Reasoning through swaps in a nanobody against CCDC167

The target is coiled-coil domain-containing protein 167, isoform X3, from Neognathae (the sequence may be one domain of it): MGRRREGLSVAREIDGLEEKLAHCRQSLEEVDLKLRGEKLSPEGRKSLERERNLLMTKADSYGMLLACLQAPVDQCVNSLTAL
The binder is a nanobody, numbered sequentially along its chain, and the starting design is: QVQLVESGGGSVQAGGSLRLSCAASGNSFRIYYMGWFRQAPGKEREGVAALNTVSGLTYYADSVKGRFTVSLDNAKNTVYLQMNSLKPEDTALYYCAALALVYDDDDDGEIPRHYWGQGTQVTVSA

Folding the sequences together gives this model.
């Protein structure tokens, strides 16, 4: 019975991050619907576009983190260097 | 906010050793990757050594394998870079970087971000 704590910790971290990403994508879908199907003032549109940009950035960041946690370490380091 | 502070840089002769430290501080954060990058004048920044803090897996650039060792003190949120058998080609500004999540109680503060230190100079004389 080798050490399994790190394996369980990785799985729990990944599950938690996937849940956060899913919620972020759901929020993004809701914002996109408001932008497409609602009557908007110029101020309302600008506000929703800012929110969309923040949610897109958040989703990209969680996606990158998830990819790093599930990939060989050298791939994550190369991504950090490029960014 | 996470702040990364490097220390331990300096000048040594070829064949010498240095130990760099990078301390992370802040309120309610989780670091997932922590590592060392370097940039020599006129060159692009390159990854040197890194550690996945969840799995414990490490990475080393080919040019430093066998000479450099990265390690982590979880209790202090500090990563170390032990540099042995230093060469003039190792001369560079060494940066600590981390991929971290800050757990703010309020929304939008939970975005994974890259944090960078200001760098510590390592100079290796022939």

How does this design sit? It is modelled across the target's helices. In CDR1, R30 forms a salt bridge with the target's E13, Y32 hydrogen-bonds to E13 and rests on L17, L65 and L69, and Y33 lies against C68, V73 and C76. In CDR2, V54 covers V10, E13 and L69, while Y59 meets V73, D74 and V77. CDR3 supplies L99, L101, I111, P112 and H114 as mostly greasy contacts, plus E110, which pairs with K20. Framework residue F37 touches V77, L80 and T81.

Every structure here is computed, and so is every verdict on binding, which comes from scoring those predicted structures and not from an experiment. "The template" means the best design so far, beginning with this one.

What happens with Y33H + S55I? In the template, CDR1's Y33 covers the target's C68, V73 and C76, while CDR2's S55 only grazes E6 and V10.

The variant is expected to reduce affinity, so the template stays. The model does not place either new side chain with confidence, so the contacts cannot explain the result. Histidine is smaller and more polar than tyrosine, which may suit this greasy patch less, but S55I could equally be responsible.

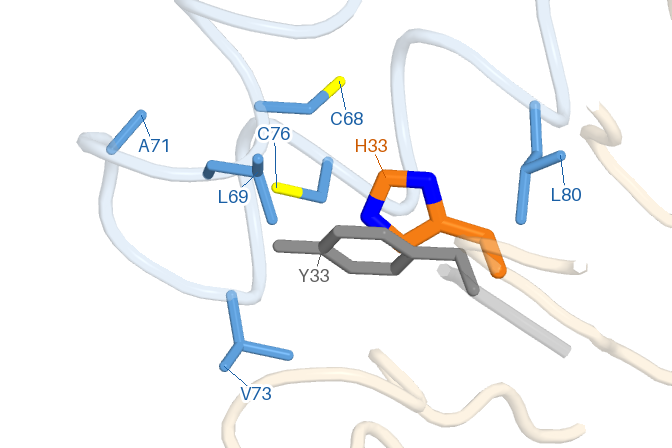
Y33H near the target's C68, L69, A71, V73, C76 and L80, with the old side chain gray, the new one orange and the target's residues blue. Only one of the repeated predictions is pictured each time, with dashes for its possible hydrogen bonds; the description keeps to bonds found in a majority of the models.

What does H114S do? H114, late in CDR3, lies against the target's L80 and L83.

This lone swap is predicted to be helpful and becomes part of the template. The side chain of S114 hydrogen-bonds to the backbone of L80, its backbone bonds with that of L83, and it still touches L83. A small polar residue probably fits well beside exposed backbone.

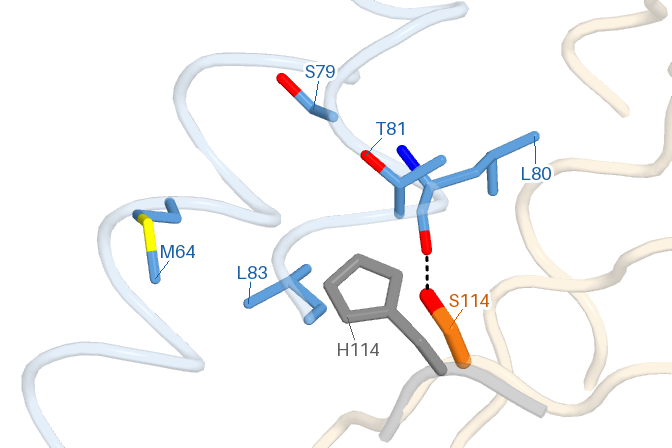
H114S near the target's M64, S79, L80, T81 and L83.

Now G109I + P112L, both in CDR3. G109 has no steady contact with the target, and P112 rests on S61, Y62 and L65. Is the pair worth having?

It comes out ahead in the prediction, and both swaps are carried forward. I109 now covers the target's L54 and K58. L112 reaches S61, M64, L65 and L83, and its backbone hydrogen-bonds to S61. Nearby, D107 gains a salt bridge with R50. Added greasy surface is the likely reason, though the two swaps cannot be separated.

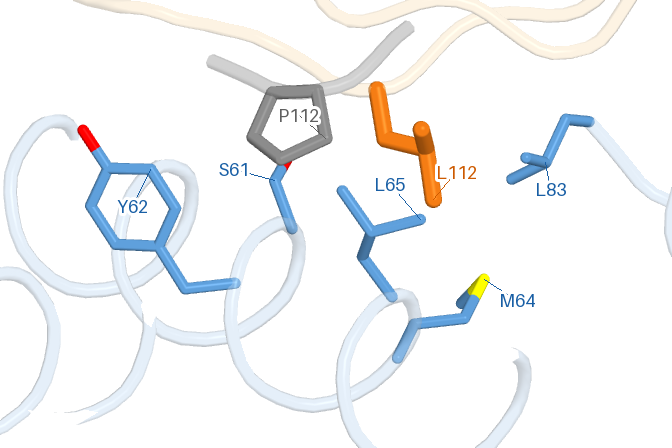
P112L near the target's S61, Y62, M64, L65 and L83.

What of L57V + L112G? CDR2's L57 just grazes the target's V73, while L112 makes the broad contacts described above.

The variant comes out far behind in the prediction, and the template stands. V57 actually gains contact with V73, but G112 keeps only its backbone hydrogen bond to S61. Losing the whole leucine side chain is the likelier cause, although the swaps were made together.

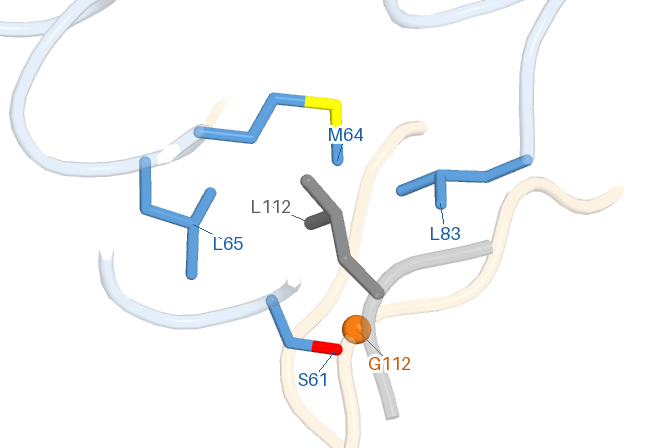
L112G near the target's S61, M64, L65 and L83.

Does L57I + D107I change anything? L57 is again the light contact with V73. D107, in CDR3, holds the salt bridge with the target's R50 and touches L54.

The pair is predicted to be harmless, roughly level with the template, which is kept. I57 rests on V73, and I107 keeps L54 but gives up the charge pair. That salt bridge may add little, unless I57 is making up for its loss.

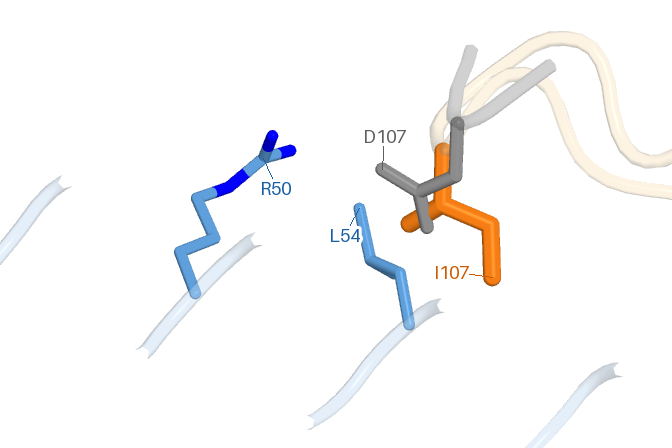
D107I near the target's R50 and L54.

Consider Y33T + V54I. In the template, Y33's side chain now also hydrogen-bonds to the backbone of the target's C68, besides covering C68, V73 and C76. V54 in CDR2 covers V10 and E13.

This variant, too, is predicted to be harmless, and the template is unchanged. T33 keeps only C76, while I54 spreads over S9, V10, E13 and L69. The larger greasy residue at 54 may offset the smaller one at 33.

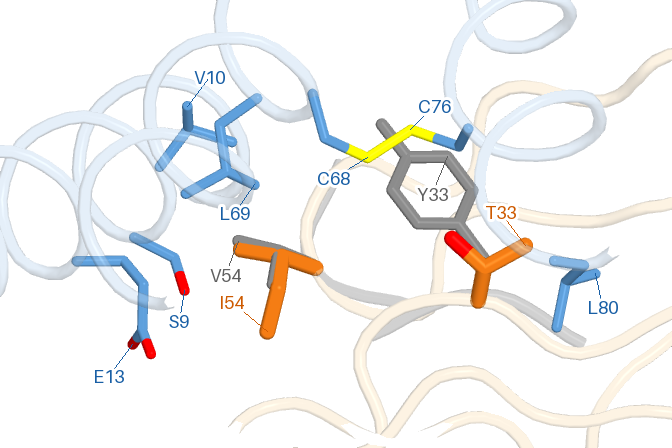
Y33T and V54I near the target's S9, V10, E13, C68, L69, C76 and L80.

How does G56Y + I111V fare? G56 in CDR2 barely meets the target's E6, and I111 in CDR3 barely meets S61.

The variant is expected to enhance affinity, and both swaps join the template. Y56 finds no steady contact, whereas V111 settles on T57, which I109 now reaches as well. The contacts point toward position 111, but nothing isolates it from 56.

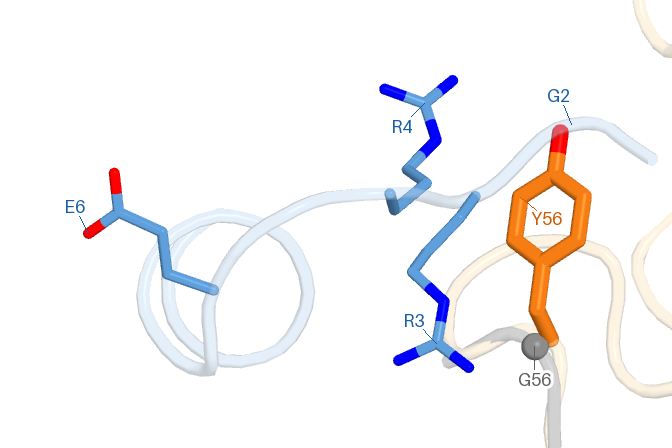
G56Y near the target's G2, R3, R4 and E6.

What about Y33T + S55W + Y56Q? Y33 covers the target's C68, L69, V73 and C76, S55 grazes V10, and Y56 touches nothing steadily.

The variant comes out behind in the prediction, so the template remains. W55 gains V10 and a side-chain hydrogen bond to the backbone of L69, and Q56 is as idle as Y56. T33, however, only skims C68, C76 and L80. That thinner cover may matter, but three swaps at once leave the cause open.

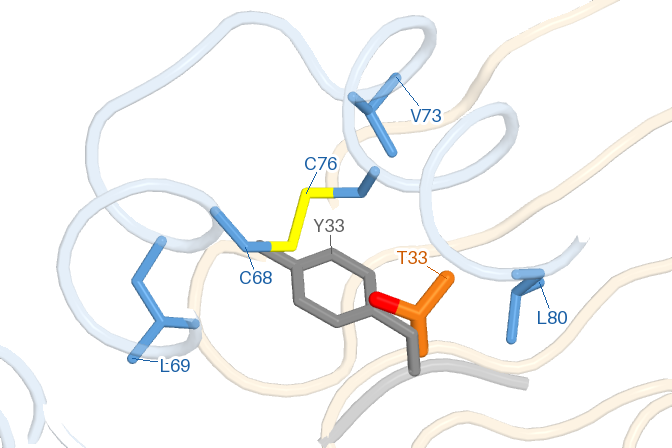
Y33T near the target's C68, L69, V73, C76 and L80.

What if position 114 goes back, as S114H? The side chain of S114 currently hydrogen-bonds to the backbone of the target's L83 and touches that residue.

Taken alone, this swap is predicted to be harmful, and serine stays. H114 still touches L83 but loses the hydrogen bond, and the binder's L99 and L112 lose their contacts with L83. The bulkier ring probably crowds a spot that suits a small residue.

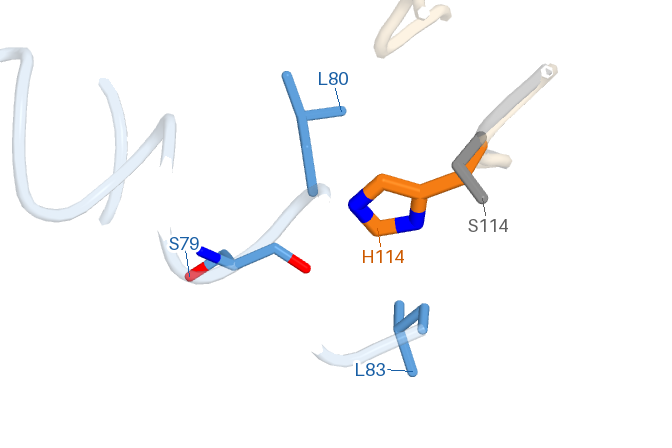
S114H near the target's S79, L80 and L83.

Is one greasy residue as good as another at 112? L112I tests it, starting from a leucine that touches the target's S61, M64, L65 and L83.

The swap is expected to reduce affinity, and the template keeps its leucine. I112 retains the backbone hydrogen bond to S61 and most of the contacts, but not L83. Isoleucine is the same size with a different branching, so shape seems to count here.

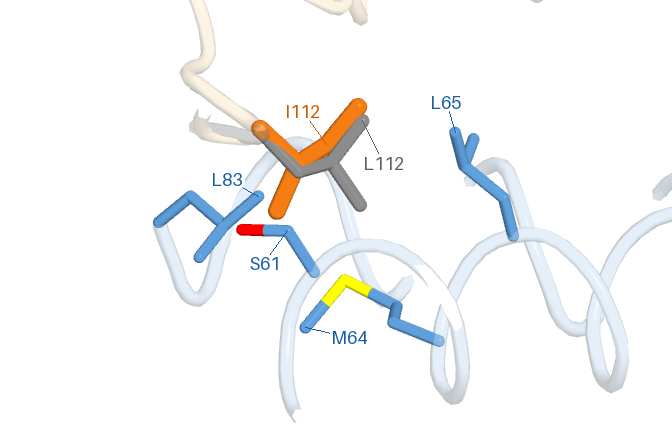
L112I near the target's S61, M64, L65 and L83.

Can position 109 carry a charge? I109E replaces a side chain that covers the target's L54, T57 and K58.

The variant comes out behind in the prediction, and I109 remains. E109 touches only L54, with no salt bridge to K58 seen. A charged side chain is probably a poor match for a place where greasy cover was working.

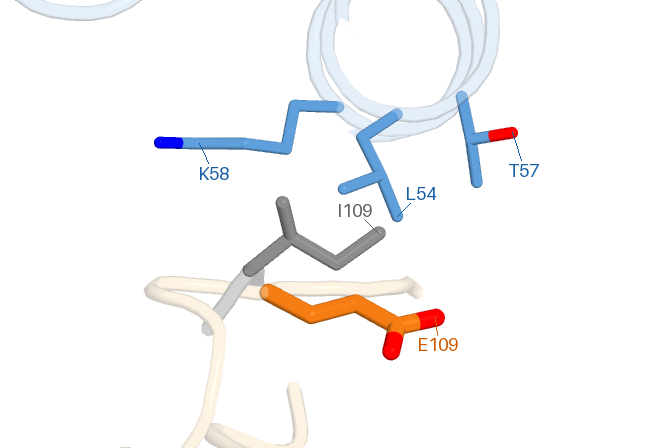
I109E near the target's L54, T57 and K58.

What do Y32S + T58F do? CDR1's Y32 hydrogen-bonds to the target's E13 and also covers L65 and L69. CDR2's T58 barely meets V73.

This variant is predicted to be strongly harmful, and the template holds. Neither new side chain is placed with confidence, so there are no contacts to read. Serine is far smaller than tyrosine and cannot offer the same cover, though T58F may share the blame.

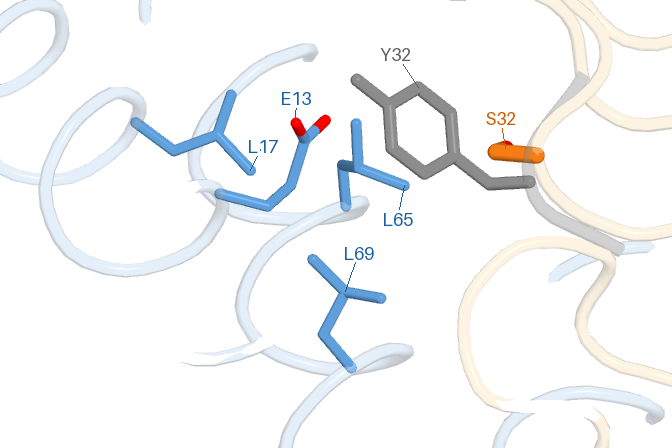
Y32S near the target's E13, L17, L65 and L69.

And Y32K + L99W? Y32 is as before, and L99 in CDR3 touches the target's L80 and L83.

The pair is expected to reduce affinity, so neither swap is kept. W99 gains T81 and a side-chain hydrogen bond to the backbone of L80. K32 forms a salt bridge with E13, but R30 loses its own. The lysine may merely take over a charge pair that already existed, at the cost of an aromatic ring.

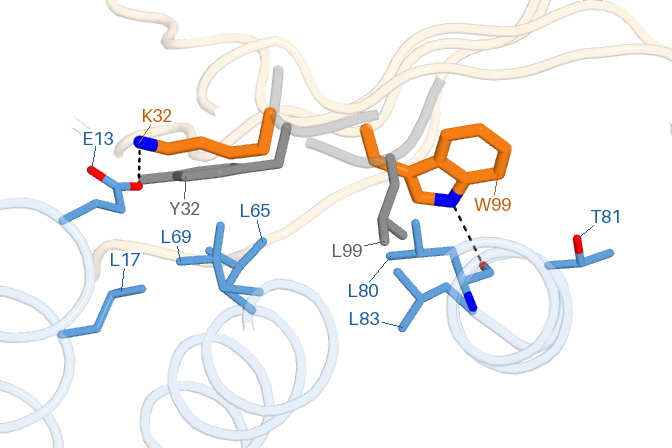
Y32K and L99W near the target's E13, L17, L65, L69, L80, T81 and L83.

What follows from R30L + V111F? R30 in CDR1 pairs with the target's E13, and V111 in CDR3 rests on T57.

The variant comes out far behind in the prediction, and the template is untouched. L30 hardly meets E13. F111 stays on T57, but I109 loses T57 and D107 loses L54. An uncharged leucine cannot replace the salt bridge, which may explain part of the drop; the share due to V111F is unknown.

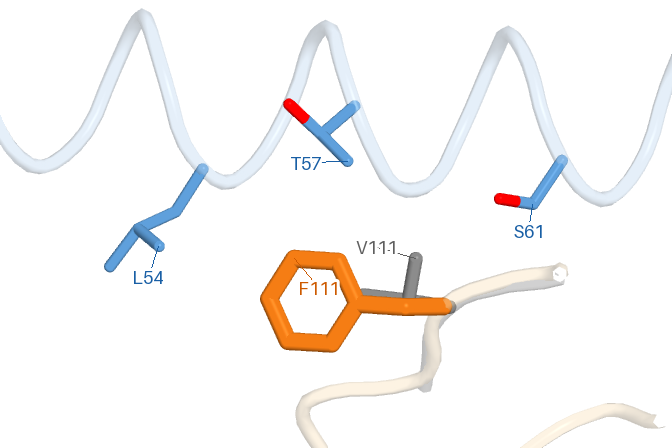
V111F near the target's L54, T57 and S61.

Does D107T, made alone, matter? D107 again has its salt bridge with the target's R50 and its contact with L54.

It is predicted to be harmless, about even with the template, which does not change. T107 keeps L54 and loses the charge pair. The salt bridge, probably exposed to water, appears to contribute little.

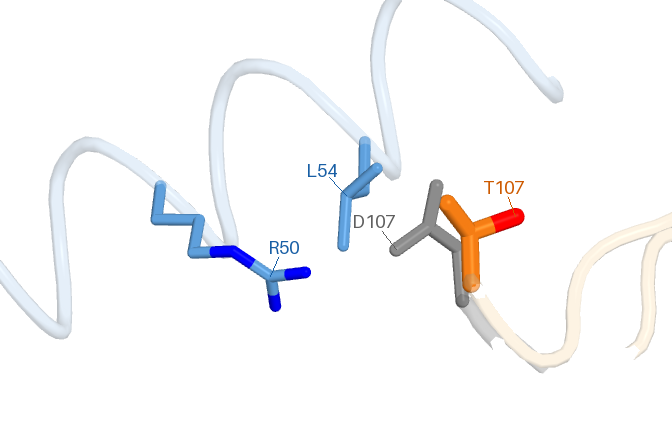
D107T near the target's R50 and L54.

Finally, Y33L + N52R + S55E. Y33 has the contacts already described, N52 in CDR2 grazes the target's L69 and V73, and S55 grazes V10.

The variant comes out ahead in the prediction, and all three swaps enter the template. L33 shifts to C76, V77 and L80. R52's side chain hydrogen-bonds to the backbone of C68 and A71 and rests on L69, while E55 touches V10. Arginine's long polar side chain may be a good match for that backbone, but no variant isolates it.

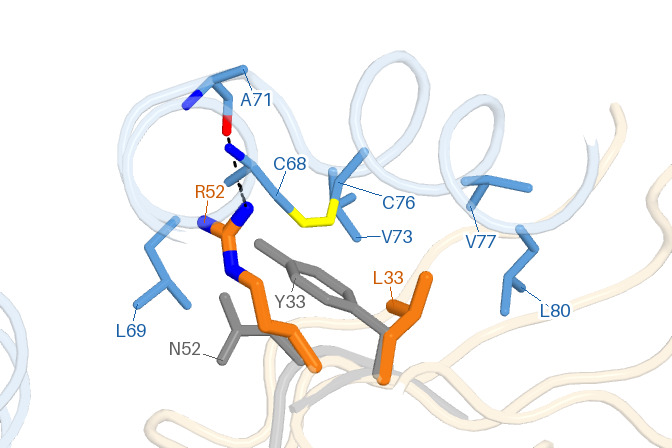
Y33L and N52R near the target's C68, L69, A71, V73, C76, V77 and L80.

This last template is the best design overall, expected to enhance affinity greatly over the start, though whether it really binds is unknown: QVQLVESGGGSVQAGGSLRLSCAASGNSFRIYLMGWFRQAPGKEREGVAALRTVEYLTYYADSVKGRFTVSLDNAKNTVYLQMNSLKPEDTALYYCAALALVYDDDDDIEVLRSYWGQGTQVTVSA

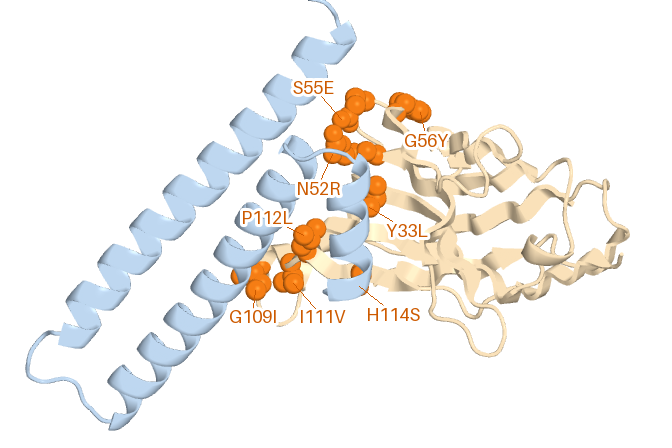
The whole final complex, with the target pale blue, the binder pale orange and the side chains that differ from the start shown as orange spheres.

What, then, does this target want from a binder? The predictions favor a greasy CDR3 against its helices. Position 112 wants leucine specifically: isoleucine alone is predicted to be harmful, and glycine fares far worse in a pair. Position 109 favors isoleucine over glutamate. Position 114 wants a small polar serine, not histidine, a preference supported by swaps in both directions.

Around the target's E13, the predictions favor keeping R30 for its charge and Y32 for its ring and hydrogen bond; every variant that changes either falls behind, though always with a second swap. Near C68 to L80, leucine at 33 and arginine at 52 look promising as a set with E55, while histidine or threonine at 33 never comes out ahead. Valine at 111 is favored, with less certainty, because it arrived with Y56. Position 107 is tolerant, so its salt bridge with R50 is not one to depend on. E110, paired with K20, and Y59, on V73, D74 and V77, keep their contacts throughout but were never varied, so their worth is untested.

What to avoid is trimming greasy side chains that cover the helices, putting a charge at 109, or crowding 114.